Scientist: The target is cytokinin riboside 5'-monophosphate phosphoribohydrolase from Rhodospirillales: MSPVKSLCVFCGASTPKDPRFVEAAARFGRLLAAERIELVYGGGALGLMGTIARACRDNGGRVVGIIPTFLTKLEAKLEDIAETIEVETMHQRKRLMFERSEAFVVLPGGMGTLDETVEMTTWAQLQLHTKPIVLVDYLDYWQPFLALVDHVIATGFARPATRDIYTVVPDVAAVLPALAGLTIDHSPTPMPVAE

The starting nanobody, numbered sequentially like the target, is: EVQLVESGGGLVQAGGSLRLFCAASGFTVSTHNMAWLRQAPGKRREWVAYIASNGAAAYADSVRDRFTISRDNAKNTVSLQMNSLKPEDTAIYFCAANPDSNKYMISVESQADHWGQGTQVTVSS

Modelled complex:
Amino acid sequence: MSPVKSLCVFCGASTPKDPRFVEAAARFGRLLAAERIELVYGGGALGLMGTIARACRDNGGRVVGIIPTFLTKLEAKLEDIAETIEVETMHQRKRLMFERSEAFVVLPGGMGTLDETVEMTTWAQLQLHTKPIVLVDYLDYWQPFLALVDHVIATGFARPATRDIYTVVPDVAAVLPALAGLTIDHSPTPMPVAE
Amino acid sequence: EVQLVESGGGLVQAGGSLRLFCAASGFTVSTHNMAWLRQAPGKRREWVAYIASNGAAAYADSVRDRFTISRDNAKNTVSLQMNSLKPEDTAIYFCAANPDSNKYMISVESQADHWGQGTQVTVSS
């Protein structure tokens, strides 16, 4: 039994030189299809985003893309997926990605991936959600980020419990086993209210 | 005192099999996430296999379908059955452990709370 019905993936829109990053994204897309887990992602066709979405779709998986209209050309909106939701703003994109997913999985990526990751981290730190955030530290990609988190804690700007917001795995094959060890709330979760 | 002691390494012909053991003391393997990692000469330590405290297992792609991680709670051990061995599997194999409250799985750059000394596996062609 799969630990979740849907996952939101944050990952890069660029293709790094090392082919192992693309290969890992493709492996994860195939895994989600095989496990019948809905992939929720940013809707683009480039880089790791496109790689995971095509791998999932082409292996019979359900893919939901959420993309702002102003980014459809820049990120090259992916066609022929189960659902494409065009939104007006980045806020609407992140809101729907959050609402449609039971957990977040963070693959290697650039500044947009960092933005998404830190926002979900901040919401978890403020106790606005309890959805798992799984960092896929493939080829040690996220080690500088984890060192920054440790520094923030050591300097006193965050509590030690901040470390527990993340689940950290070394490869995509470990994501679902790690999620199976967590308590996941399958109830519909509305967008956190900012008050 | 927490200790992890690996055993079962040795020299084996390509296509052969070995079983590695990791004996734990000072903690109970059933309350820990356990992993095997390996380090070939001149390379970074890399993750090989993982078994969560709840028994869920995962494997690096290079060893999938050839290696099996298992846990024996009565003996307080974790083992790695390695079949269809290739020269590329030649490495020092390390056992590592974190309490299951630690959500950081062990990787080259993520420190485990506990590491064994390693056991050498050499696969001749």

Colleague: All structures and binding effects here are predictions rather than measurements, and may be mistaken.

Scientist: The first round is Y104→Q in the binder's CDR3. The tyrosine lies against target L146, R163, Y166 and V168 and hydrogen-bonds to the R163 backbone. My budget only covers improved binding. Does this qualify?

Colleague: It doesn't; predicted binding goes down, so Y104 stays. The glutamine variant can't be placed reliably, but a smaller polar side chain probably can't cover the surface the ring does.

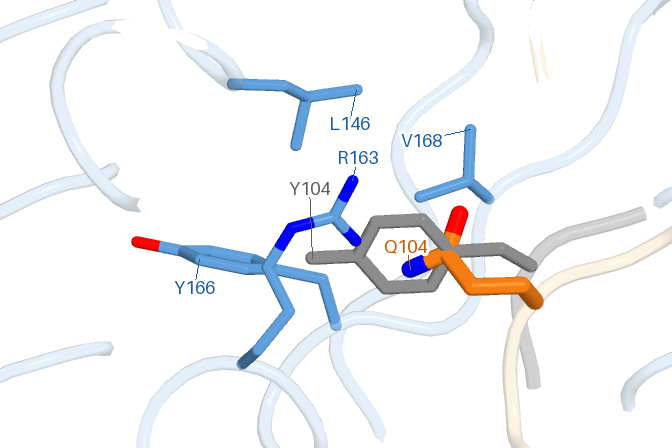
Y104→Q, with the old side chain in gray, the new one in orange, and target L146, R163, Y166 and V168 in blue. Here and below, any dashes link polar atoms that lie close in one sampled model; some don't hold up in repeat predictions, and the text doesn't count them.

Scientist: In CDR2, A52 has no consistent contact with the target. Is A52→F deleterious?

Colleague: No, it is predicted to be advantageous, and it carries forward. Phenylalanine rests on target helix residues P177 and A178, probably burying nonpolar surface that alanine can't reach.

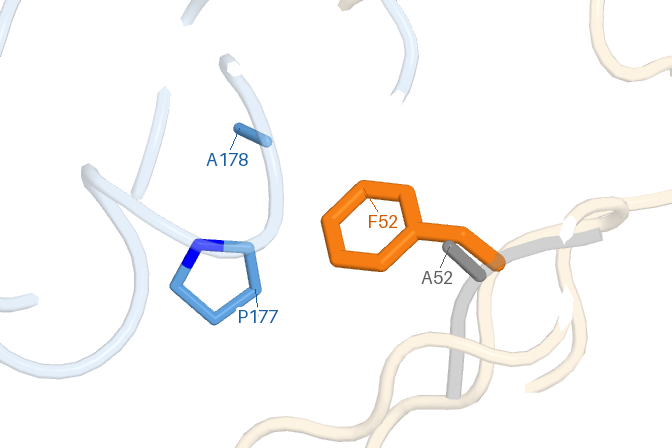
A52→F beside target P177 and A178.

Scientist: If we replace that ring on the helix through F52→T, should we expect improvement?

Colleague: No, expect a decline; F52 stays. Threonine only grazes target P177, and binder Y104 and M105 lose some contacts, though M105 gains target A178. Like alanine, threonine seems too short here.

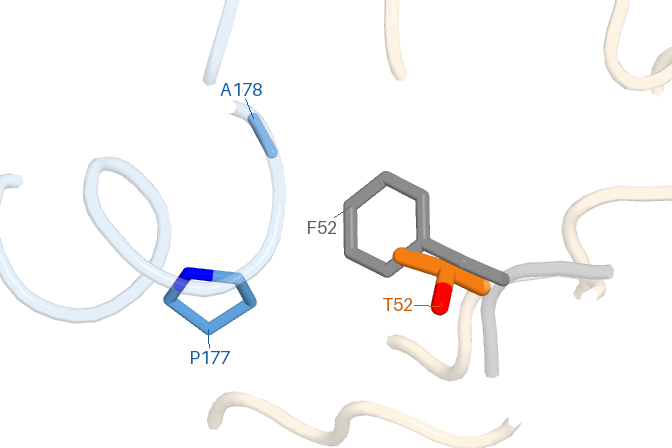
F52→T beside target P177 and A178.

Scientist: V108 in CDR3 just brushes target D140. Does V108→K earn a place in my budget?

Colleague: It does; predicted binding goes up, and K108 joins the best design so far. Lysine forms a salt bridge with D140, which probably outweighs the loss of binder Y104's hydrogen bond to the target backbone.

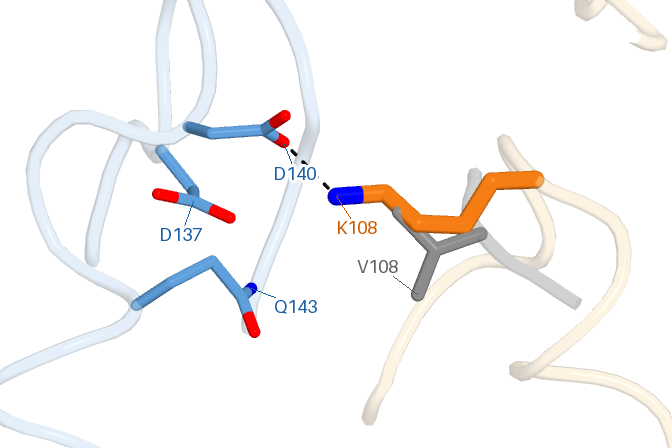
V108→K near target D137, D140 and Q143.

Scientist: A58 in CDR2 sits against target A174 and P177, while S101 in CDR3 has no stable contact. Is A58→F + S101→N deleterious?

Colleague: Yes, severely, by prediction, and neither is kept. F58 meets the same residues, N101 finds no partner, and binder A56 loses target P177. The ring may crowd a snug spot, but neither change is tested alone.

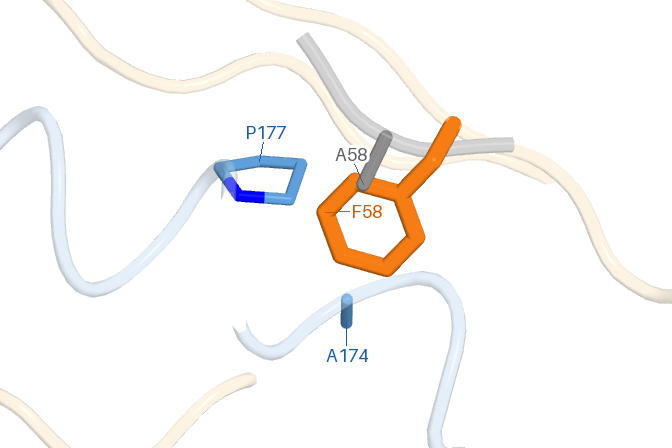
A58→F beside target A174 and P177.

Scientist: Q111 in CDR3 hardly reaches target Q143. With Q111→Y, should we expect a better binder?

Colleague: Yes, improvement is expected, and Y111 is kept. Tyrosine hydrogen-bonds to Q143, perhaps because its rigid ring holds a polar group farther out than glutamine does.

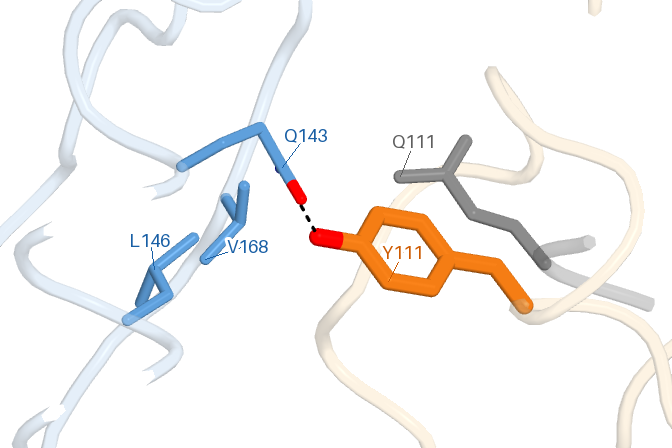
Q111→Y near target Q143, L146 and V168.

Scientist: S107 in CDR3 rests on target P170. Is S107→I worth paying for?

Colleague: No, predicted binding falls sharply, so S107 stays. Isoleucine keeps P170 and adds target D137, but binder K108 trades its salt bridge for a hydrogen bond to target Q143. A branched, greasy group probably disturbs this acidic patch.

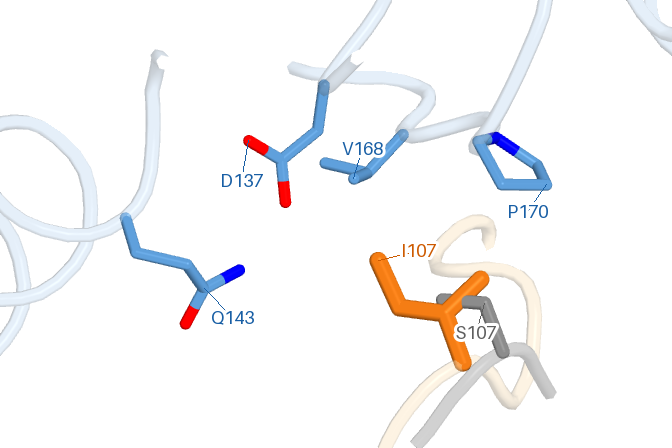
S107→I among target D137, Q143, V168 and P170.

Scientist: Take S107→K + K108→S. The serine touches target P170, and the lysine pairs with target D140 and leans on Q143. Is swapping them harmful?

Colleague: Yes, it is predicted to hurt, and is dropped. K107 keeps P170 and forms salt bridges with target D137 and D140, while S108 has no lasting contact. The charge seems better placed at 108, though the contacts don't explain why.

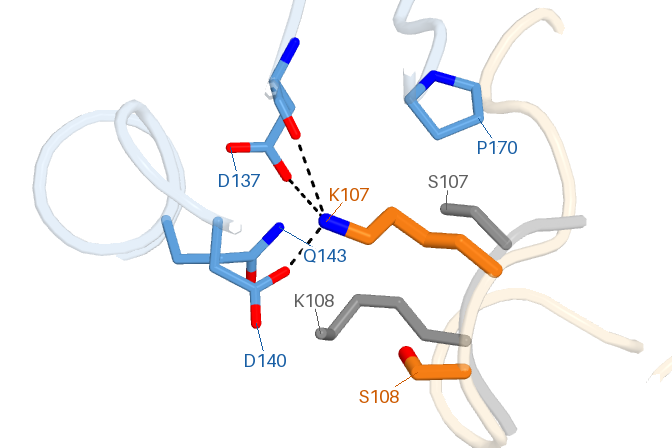
S107→K + K108→S near target D137, D140, Q143 and P170.

Scientist: N102 in CDR3 hydrogen-bonds to target R163. If we introduce N102→A, should the binder improve?

Colleague: No, expect a decline. Alanine makes no steady contact, and its methyl group can't accept a hydrogen bond, which is the likely cost. N102 stays.

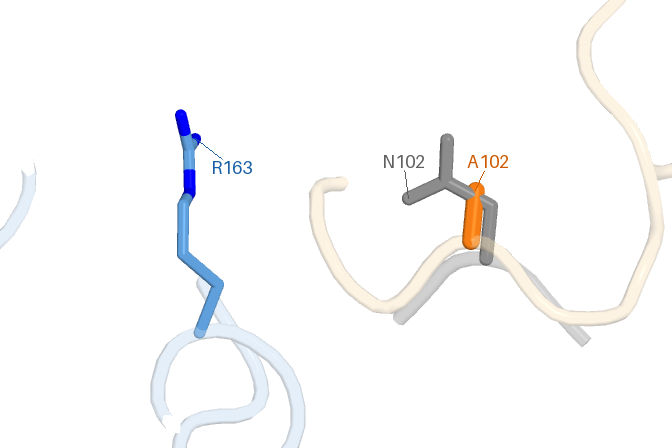
N102→A beside target R163.

Scientist: N102→L replaces that same partner of target R163 with something of similar size. Does it qualify for funding?

Colleague: It doesn't; computed binding drops, and N102 stays. Leucine also fails to engage the target, suggesting that the polar amide matters more than bulk.

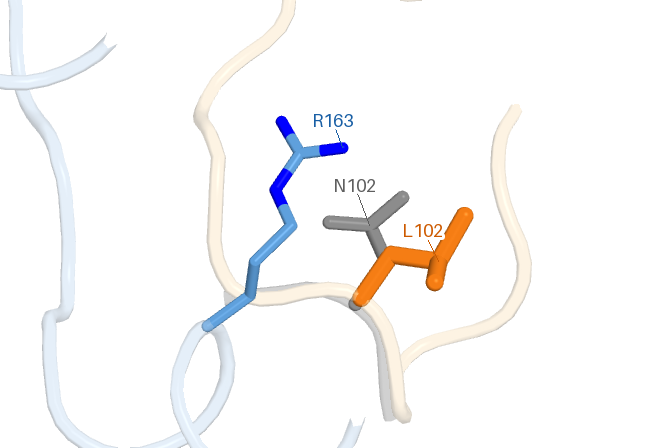
N102→L beside target R163.

Scientist: In CDR3, K103 hydrogen-bonds to the target's D164 backbone and lies along D164, Y166 and T167. M105 covers target V169, P170 and A174. Both pair backbone to backbone with target V168. Is K103→N + M105→V deleterious?

Colleague: Yes, the prediction is unfavorable, so neither is kept. The backbone pairing survives, but N103 loses D164 and Y166, V105 loses A174, and binder N102 releases target R163. Shorter side chains probably cover too little, though either change could be responsible.

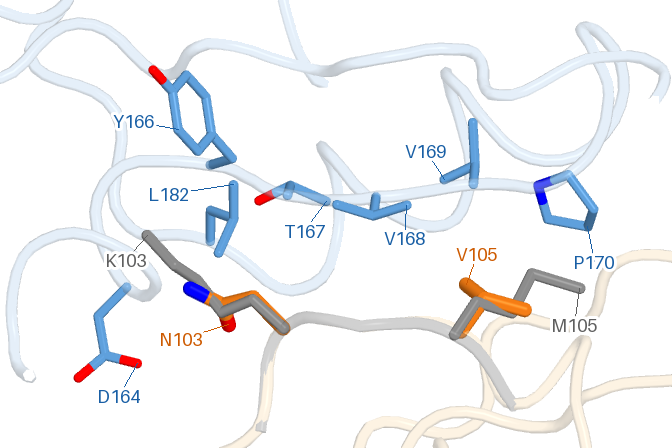
K103→N + M105→V along target D164, Y166, T167, V168, V169 and P170.

Scientist: N102→R + K103→S alters the residues bonded to target R163 and D164. Should we expect a gain?

Colleague: No, expect weaker binding; both are discarded. R102 puts a positive charge near R163, probably causing repulsion. S103 bonds to the backbone of target Y166 instead of D164, and may share the blame.

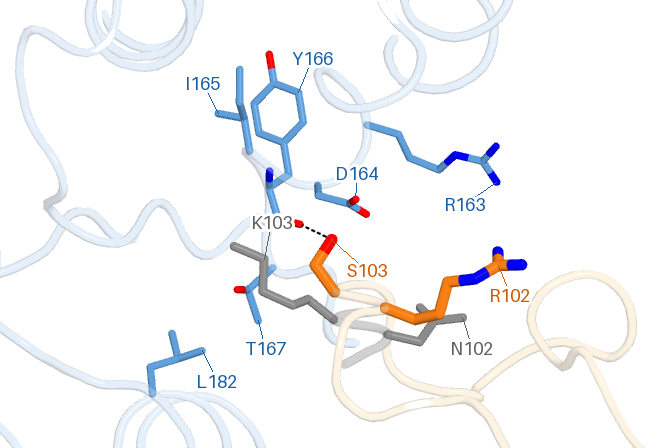
N102→R + K103→S near target R163, D164, Y166 and T167.

Scientist: Binder N102 holds target R163, and M105 spans target V169, P170 and A174. Does N102→S + M105→L make my budget?

Colleague: No, predicted binding drops steeply, and the pair is rejected. Serine loses R163, while leucine keeps the backbone pairing but misses A174. Both may lack reach, although their effects can't be separated.

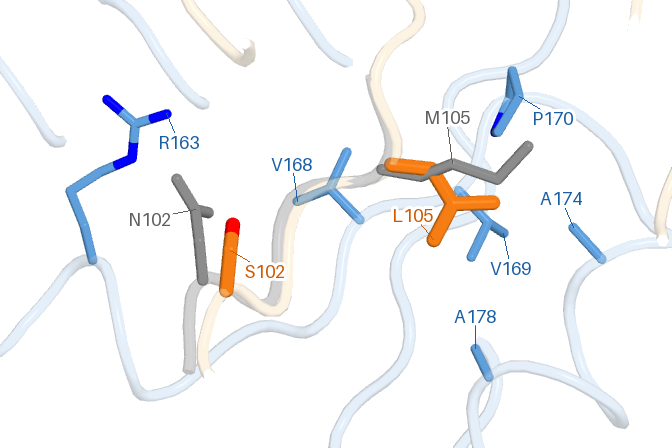
N102→S + M105→L near target R163, V168, V169, P170 and A174.

Scientist: In CDR2, N54 hydrogen-bonds to the target's A180 backbone, and A57 skims target P177. Is N54→K + A57→T detrimental?

Colleague: No, it is predicted to help, and both enter the best design so far. K54 gives up the hydrogen bond and lies against target G181, while T57 still only skims P177. These contacts don't explain the gain or show which change supplies it.

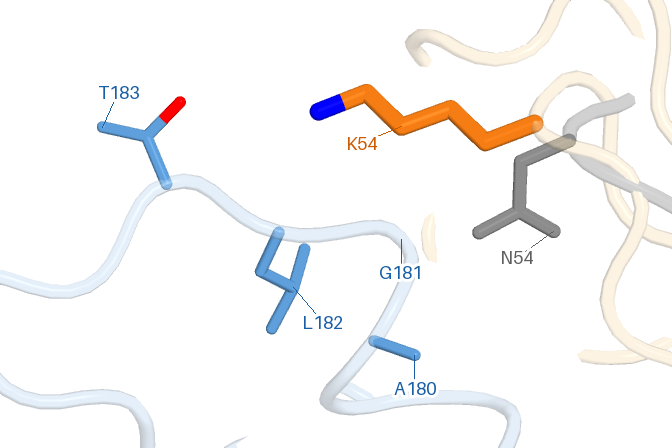
N54→K near target A180, G181, L182 and T183.

Scientist: With that lysine against target G181, would K54→H improve the binder?

Colleague: No, expect no meaningful difference, so K54 stays. Histidine touches target A180 and G181 and hydrogen-bonds to the backbones of P177 and G181. Those bonds may merely repay the cost of displacing water.

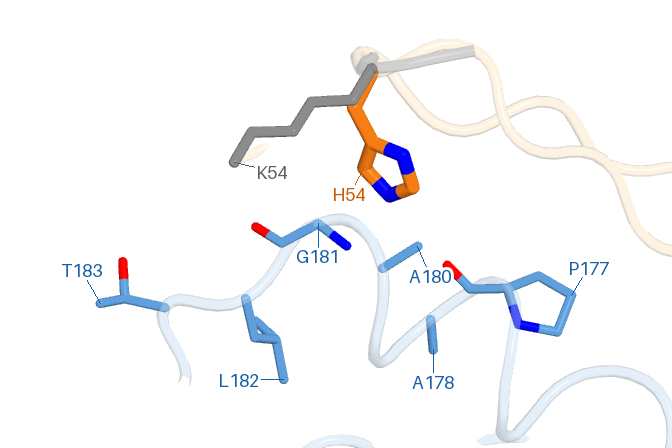
K54→H near target P177, A180 and G181.

Scientist: Binder K103 lines target D164, Y166 and T167, and M105 covers target V169, P170 and A174. Does K103→R + M105→L merit the expense?

Colleague: It doesn't; modelled binding goes down, and neither is kept. Arginine adds contact with target L182 and a hydrogen bond to T167, but leucine loses P170 and A174. That lost packing is a plausible cause, though it isn't isolated.

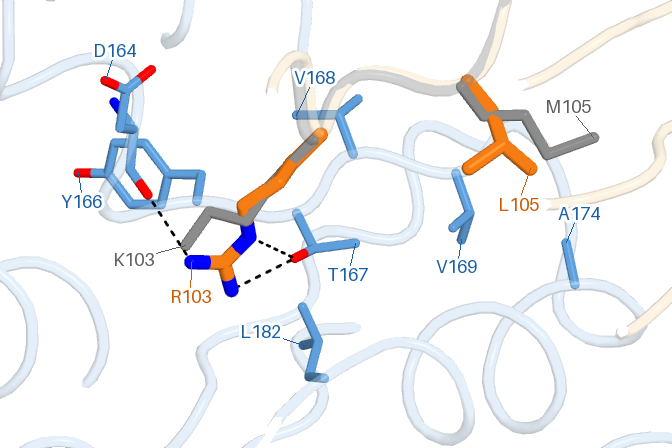
K103→R + M105→L near target D164, T167, V169, A174 and L182.

Scientist: K54→L + M105→Y replaces the lysine on target G181 and the methionine over V169, P170 and A174. Is that deleterious?

Colleague: Yes, strongly so in the predictions, and both are dropped. L54 only grazes target A180 and G181. Y105 keeps V169 but exchanges P170 and A174 for A178, and binder K108 loses its salt bridge. The bulky ring may shift CDR3, though leucine could contribute too.

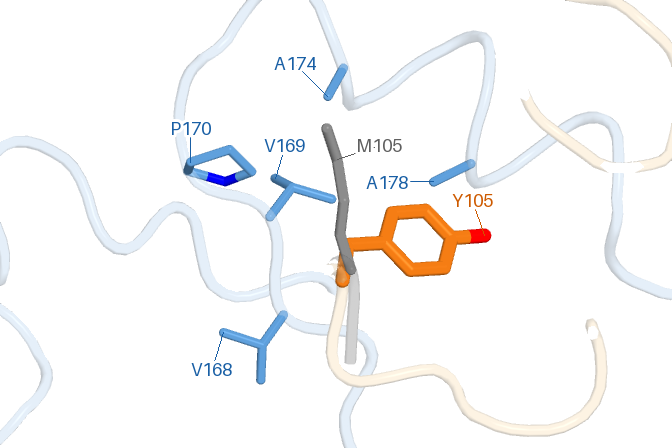
M105→Y near target V168, V169, P170, A174 and A178.

Scientist: Which design is best overall?

Colleague: The one carrying A52→F + N54→K + A57→T + V108→K + Q111→Y. It has a confidently modelled interface and is predicted to bind far better than the start: EVQLVESGGGLVQAGGSLRLFCAASGFTVSTHNMAWLRQAPGKRREWVAYIFSKGATAYADSVRDRFTISRDNAKNTVSLQMNSLKPEDTAIYFCAANPDSNKYMISKESYADHWGQGTQVTVSS

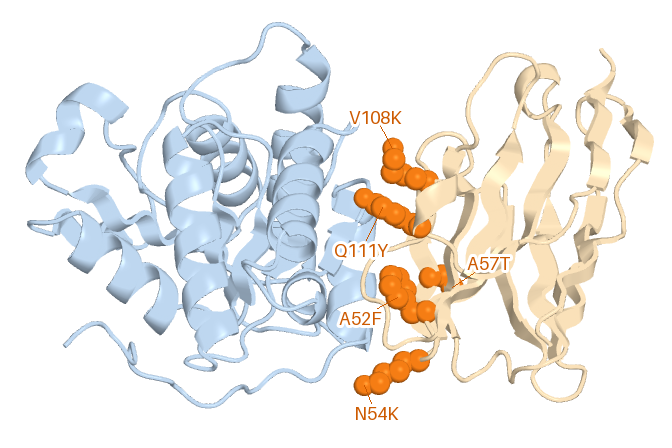
The whole final complex, with the target in pale blue, the binder in pale orange, and side chains that differ from the start as orange spheres.

Scientist: What does this target want from a binder?

Colleague: The predictions favor a CDR3 whose backbone pairs with the target strand at V168, with long, flexible K103 and M105 flanking aromatic Y104. Every replacement of 103 or 105 fares worse, though always alongside another change. Around that core they favor matched polar partners: a neutral amide at 102 for target R163, a positive charge at 108 for D140, and tyrosine at 111 for Q143.

In CDR2, they favor a large nonpolar side chain at 52 against target P177 and A178, and probably a small one at 58, while 54 accepts lysine or histidine. They argue against greasy bulk at 107 and, less certainly, positive charge beside target R163. Above all, they discourage adding contacts at the expense of those already holding the interface together.